The target was Trafficking protein particle complex subunit 2-like protein, from Mucoromycota.

Target sequence: MANINISCIAIIGKQNNPLYIKNFSPSHPDLKYHYIAHTSCDVMEERASMKAQDMYLGVLFSMEDLSVYGYMTNTKIKFITVLTVPDVIIKDLDMKNIFRRIHSAYVNHASNPFYEIDSQKMIKSKKFEQEIDAIGRGRAHEGGNRNSQIAPAP

Starting minibinder: MSKKDYTDEEVDKVEKLLVELFADPIEEEAKKSGENRKKYRKKVRKRFRKFAKYYLRYKKKKKQ

In silico complex, binder last:
């Protein structure tokens, strides 16, 4: 399995407010990924209305050398992963595993009572940032074996 | 009316950067007709300006 080249991970709140955006690719400025994430929200909401039972939304759109993938939780939190176009076919399972890791990191952070009170605030937890960084650096094909406690979201 | 988190000059600067960053996609979408290019570019710049305000609010919150 070839490495998945993640250029950006974005977490967007249910009011379409940015909660966290990380740029992994120095070839593009942060502003570009912020706009891509912003424009993804309408596409995600439309596609989710058509596939209400599946949080994974697949490829939302492509532009230049980038492919944009989406995942929306039942609580309308949006996760966006931007890939640089790979030499190899990206399997749905690999992308689902990436998004499940992102979702788990979010749930772990969101279980903090102070964060739930300020649900529109940006995520500033070092633990969350470290997990997102680990995901972005190429952990995609091994994540399916982690049965460690993923508590249901409240 | 609340205090603004950004100035018009800051919005103009971000809008200009967005035009530069997405110039090739804008050109590709606009090249169907010369008459449609002006209308298309105007619509895109309006969207960029609206987004620039969101982006500047995000940057201010991140500094806090």

All structures and binding outcomes here are computed predictions, untested by experiment.

The first variant combined F48L, F51M, Y58N and K61E in the binder's second helix and ranked far worse than the starting design. Binder Phe48 had rested on target Tyr35, Phe51 on target His34, Tyr35 and His38, and Tyr58 on target Pro18, His34 and Met122, while Lys61 only grazed Met122. The variant had no reliable bound position. Losing three broad aromatic faces probably removed too much packing, though no single mutation could be blamed.

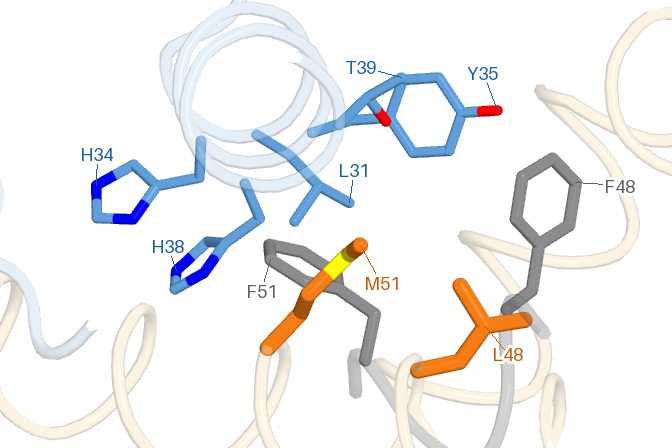
F51M and F48L beside target Leu31, His34, Tyr35, His38 and Thr39, with old side chains gray, new ones orange and target residues blue. Only one of the repeated predictions is pictured each time, with dashes for its possible hydrogen bonds; the discussion ignores those that don't recur across predictions.

With F22M, F51M, Y58P and K61W, the design also ranked far worse. Binder Phe22, in the first helix, had lain against target Lys32, Tyr35, Ile36 and Met63, and now no dependable complex emerged. Methionine is hydrophobic but lacks a ring's rigid, flat surface, and proline at binder position 58 could have distorted the second helix.

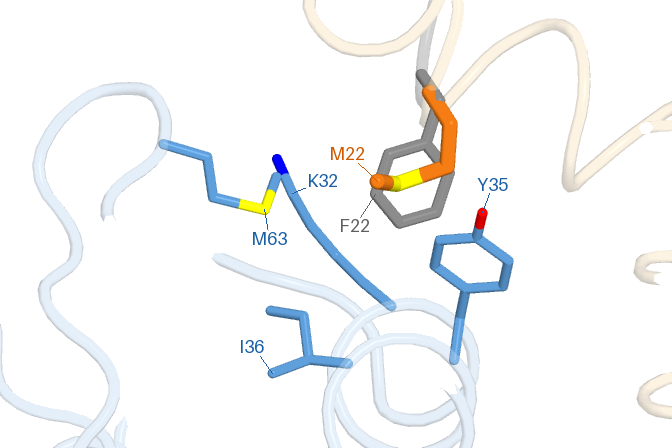
F22M with target Lys32, Tyr35, Ile36 and Met63.

L21N, F22M, F51R and Y55H together ranked far worse than the start. Binder Leu21 had touched target Pro29, Leu31 and Lys32, and binder Tyr55 had covered target Leu31 and His34. The variant's placement was uncertain, plausibly because more polar side chains replaced hydrophobic packing on both helices.

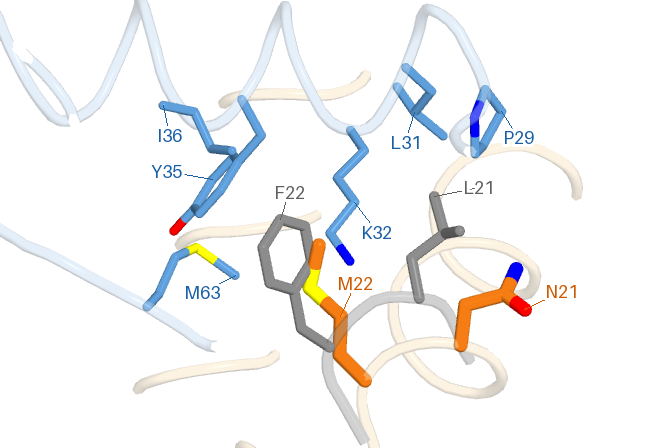
F22M and L21N, laid onto the earlier design's pose, with target Pro29, Leu31, Lys32, Tyr35, Ile36 and Met63.

A variant carrying L21V, R47I, F48L and Y58F ranked far worse and could not be placed with confidence. Binder Arg47 had only brushed target Tyr35, but the other mutations trimmed established contact residues. All the new side chains were hydrophobic, which suggested that size and shape mattered as well as oiliness.

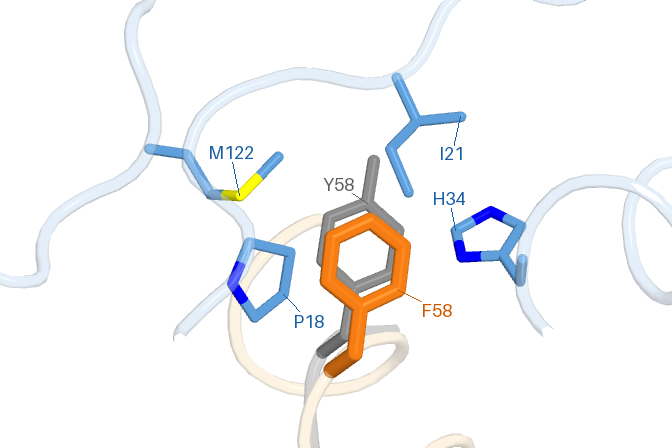
Y58F with target Pro18, Ile21, His34 and Met122.

K16E and R57D left the ranking about the same, and the starting design was kept. Neither binder position had a stable target contact before or after, which probably explained the tolerance of two charge reversals. Elsewhere, binder Tyr54 picked up target Pro18.

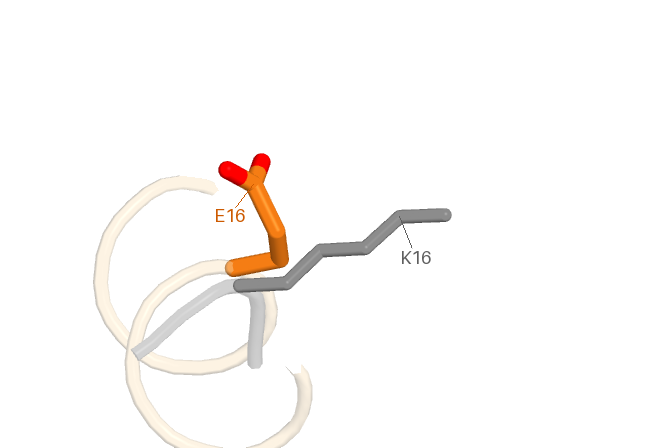
K16E, with no target residue near enough to draw.

The pair L21I and F48Y ranked about level with the start and was not retained. Binder Ile21 still met target Pro29, Leu31 and Lys32, and binder Tyr48 still lay on target Tyr35. Isoleucine preserved leucine's bulk and tyrosine preserved the ring, apparently enough for these sites. Binder Tyr54 again reached target Pro18.

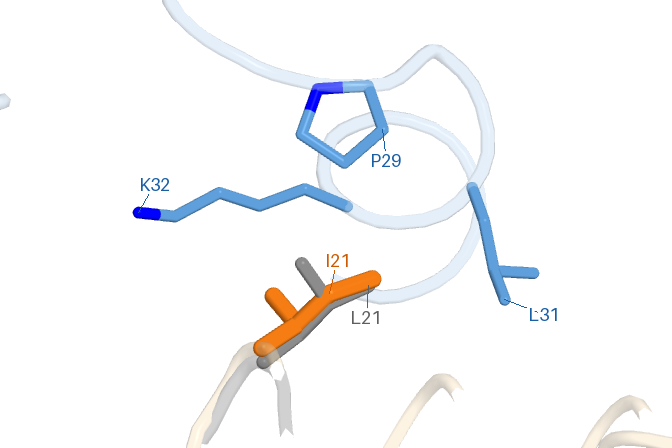
L21I with target Pro29, Leu31 and Lys32.

Combining K16E with K61E made little difference to the ranking, so the start remained the best design so far. Binder residue 16 stayed out of contact, and Glu61 only skimmed target Met122 and Lys124, forming no evident salt bridge. Binder Tyr54 traded target His38 for Pro18, and binder Pro25 lost target Glu64. This tolerance made K61E an unlikely main cause of the first variant's decline.

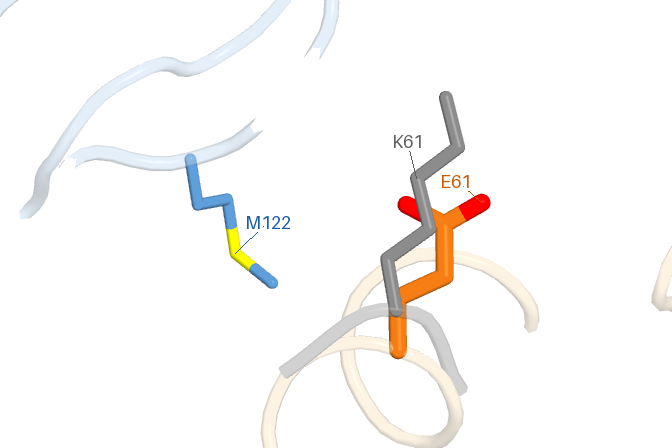
K61E beside target Met122.

D5N, K13A, A23E and P25E ranked better, giving a new best design so far that carried all four forward. Binder positions 5, 13 and 23 made no lasting target contact in either form. In the first helix, Pro25 had leaned on target Glu64, whereas Glu25 lay against target Met63. Glutamate's methylene groups can pack against methionine, and removing proline may have eased the helix, but neither effect was isolated. Binder Tyr54 gained target Pro18, as it had in variants that ranked no better.

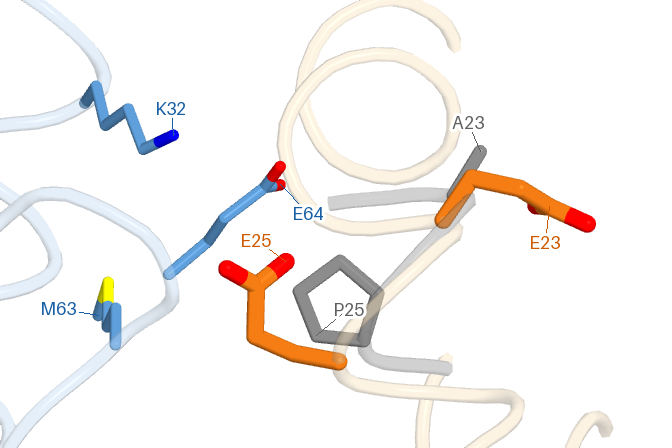
P25E and A23E with target Lys32, Met63 and Glu64.

Adding F22Y, E25M, F51H and K62I to that design made it rank far worse. No convincing complex remained to preserve the contacts of binder Phe22 and Phe51 around target Tyr35, of Glu25 with target Met63, or of Lys62 with target Met122. Tyrosine and histidine kept rings but added polar atoms, which may have been costly to bury.

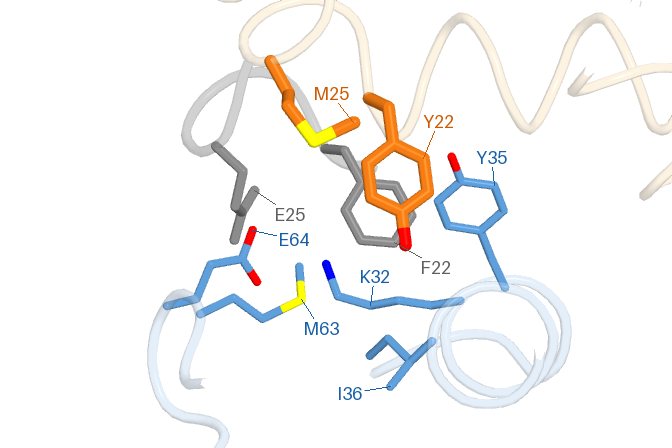
F22Y and E25M with target Lys32, Tyr35, Ile36, Met63 and Glu64.

L18Q with R47T ranked far worse than the best design so far. Binder Leu18 had bridged target Leu31 and Tyr35 from the first helix, whereas Arg47 had no steady contact in that design. The loss of a trustworthy pose therefore pointed toward the polar amide replacing leucine, although threonine's weak helix preference could have contributed.

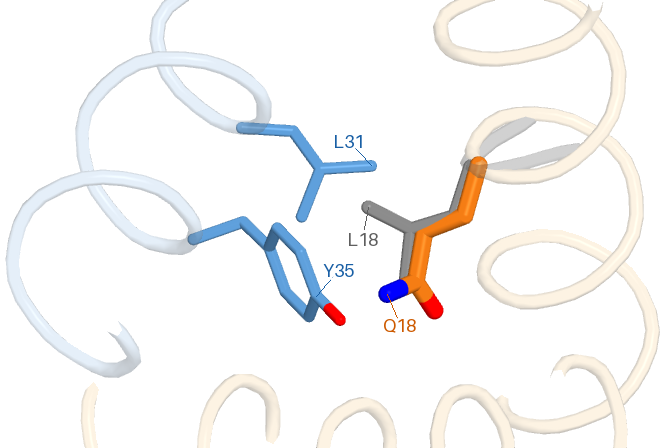
L18Q with target Leu31 and Tyr35.

The variant with D24P and K59L ranked better, and both mutations were kept in the new best design so far. Binder Asp24 had sat close to the similarly charged target Glu64, while neutral Pro24 made no stable contact. Binder position 59 stayed clear of the target as either lysine or leucine. Relief of charge repulsion was a reasonable explanation, though the two mutations were never separated.

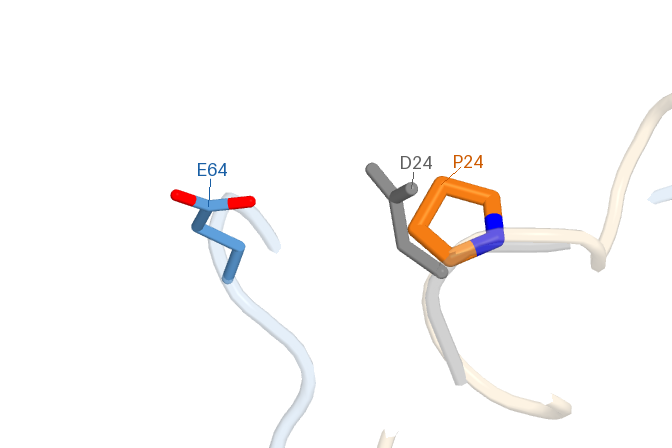
D24P near target Glu64.

Together, V14A, L17V, L18W and Y55A ranked far worse. All four original binder residues had gathered around target Leu31, with Leu18 also reaching target Tyr35 and Tyr55 reaching target His34. The variant found no secure position. Shrinking three side chains while enlarging another probably spoiled this hydrophobic socket.

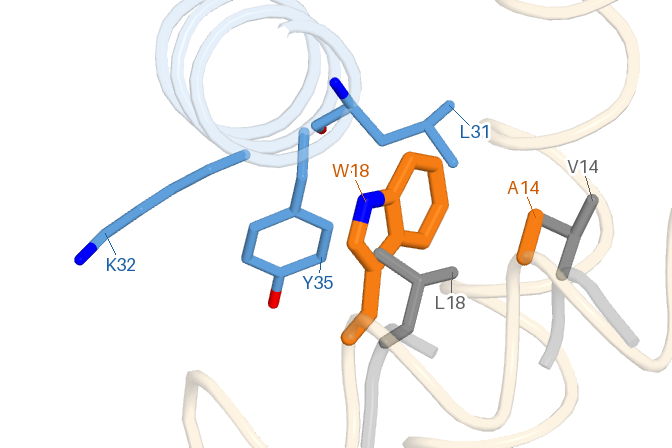
L18W and V14A with target Leu31, Lys32 and Tyr35.

The ranking stayed about the same with M1N and K32R, which were not carried forward. The binder's N-terminal residue and its own residue 32, in the first helix, lacked steady target contacts both before and after, consistent with the neutral result.

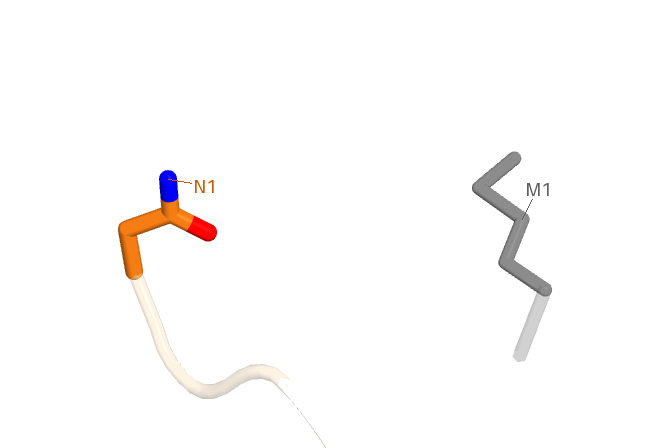
M1N, with the old binder laid onto the new pose and no target residue near enough to draw.

F22Q and E25Q ranked worse than the best design so far. Binder Gln22 kept target Tyr35 but lost the contacts that phenylalanine had made with target Lys32, Ile36 and Met63. Binder Gln25 now only grazed Met63. The smaller, polar side chain at position 22 likely left this largely hydrophobic patch poorly covered.

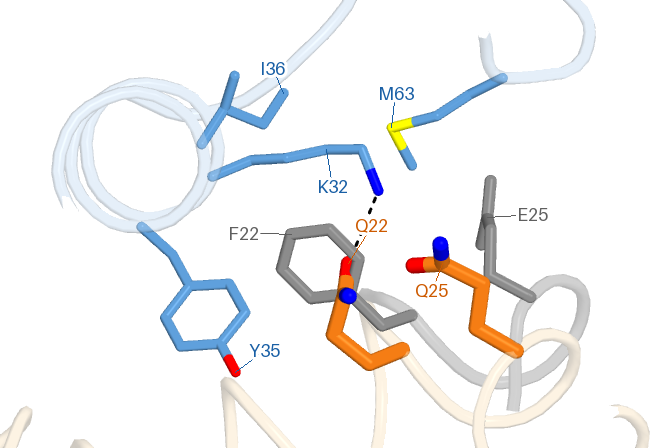
F22Q and E25Q with target Lys32, Tyr35, Ile36 and Met63.

The combination of L18F, F22D, Y54F and Y58E ranked far worse. The binder sat differently, with Phe18 adding target His34 and Phe54 spreading from target Pro18 across Leu19, Tyr20, Ile21, His34 and Met122. Binder Asp22 hydrogen-bonded to target Tyr35 but lost the rest of Phe22's contacts, and binder Glu58 retained only target Met122. The new contacts apparently could not compensate for exchanging two aromatic rings for carboxylates.

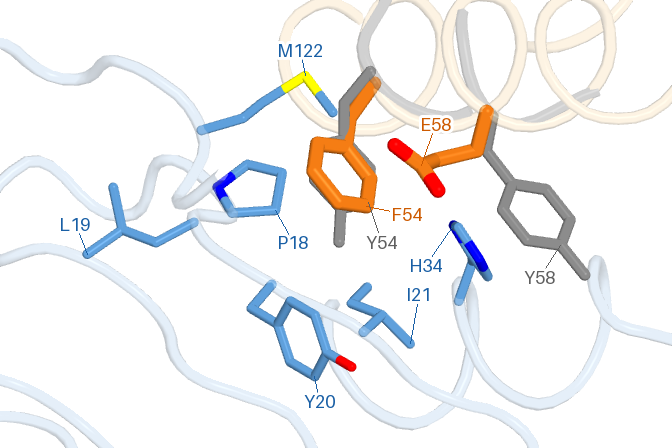
Y54F and Y58E, with the old binder laid onto the new pose, beside target Pro18, Leu19, Tyr20, Ile21, His34 and Met122.

With L17M, E25Q, R47I and Y58V, the design ranked worse. Binder Met17 kept target Leu31, Gln25 kept target Met63, and Ile47 brushed target Tyr35 as arginine had. Binder Val58, however, lost Tyr58's hold on target Pro18, His34 and Met122. Binder Leu59 moved onto Pro18 and His34, while Tyr54 left Pro18. Valine's short reach was the likeliest cause of the decline.

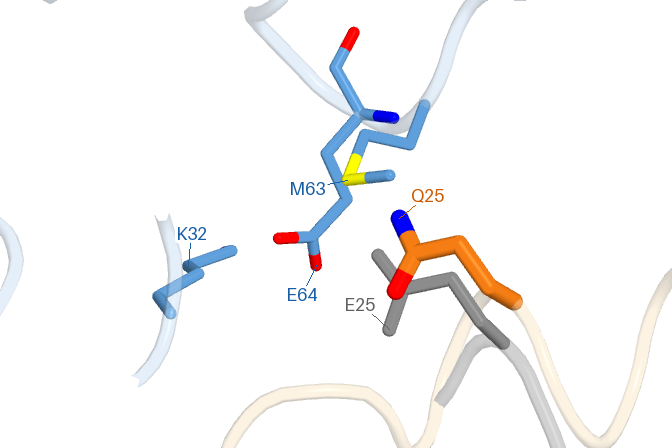
E25Q with target Lys32, Met63 and Glu64.

L18Q, F22L, F51Y and Y58I ranked far worse, with no reliable binding arrangement. They altered three binder residues that had surrounded target Tyr35 and removed the binder ring beside target Pro18. L18Q had already accompanied a large drop, so this result said little about the other mutations individually.

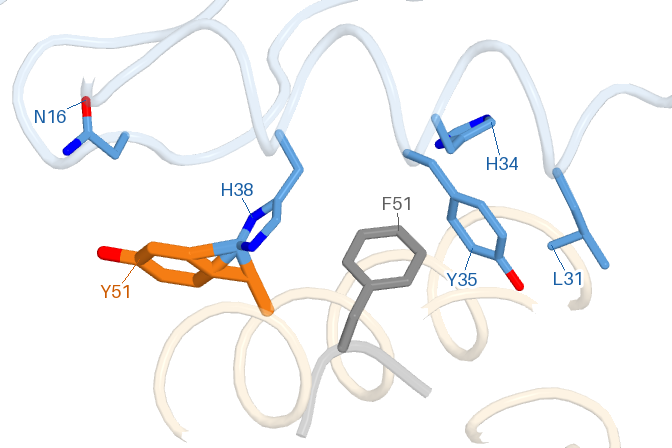
F51Y with target Asn16, Leu31, His34, Tyr35 and His38.

The best design overall carried D5N, K13A, A23E, D24P, P25E and K59L. It ranked far better than the start and had a confidently predicted interface.

Final sequence: MSKKNYTDEEVDAVEKLLVELFEPEIEEEAKKSGENRKKYRKKVRKRFRKFAKYYLRYLKKKKQ

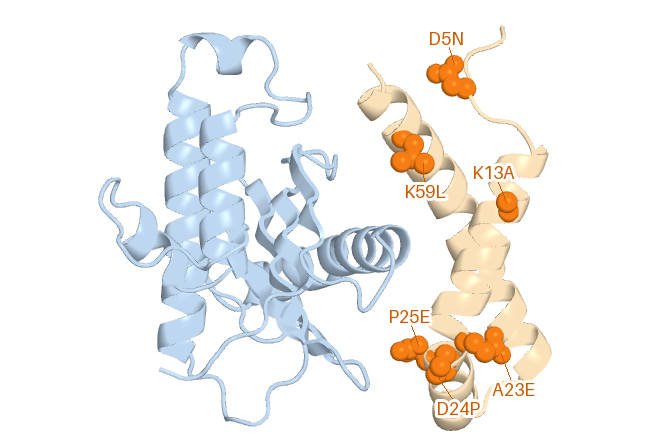
The whole final complex, with the target pale blue, the binder pale orange and side chains that differ from the start as orange spheres.

The predictions favored two binder helices presenting a closely fitted hydrophobic face to the target helix bearing Leu31, His34 and Tyr35. On the first helix, that meant aliphatic side chains at binder positions 14, 17, 18 and 21 around target Leu31, with isoleucine tolerated at 21, and phenylalanine at 22 against target Tyr35, Ile36 and Met63. On the second, it meant aromatic rings: phenylalanine or tyrosine at 48 and phenylalanine at 51 on target Tyr35, and tyrosines at 54, 55 and 58 covering target Pro18, Leu31, His34 and Met122 between them, with binder Lys62 also resting on Met122.

At the rim, the favored design had Glu25 against target Met63 and no negative charge at binder position 24 beside target Glu64. The predictions argued against shrinking the central side chains or making them more polar, especially at binder positions 18, 22, 51 and 58, although that evidence came from combined mutations.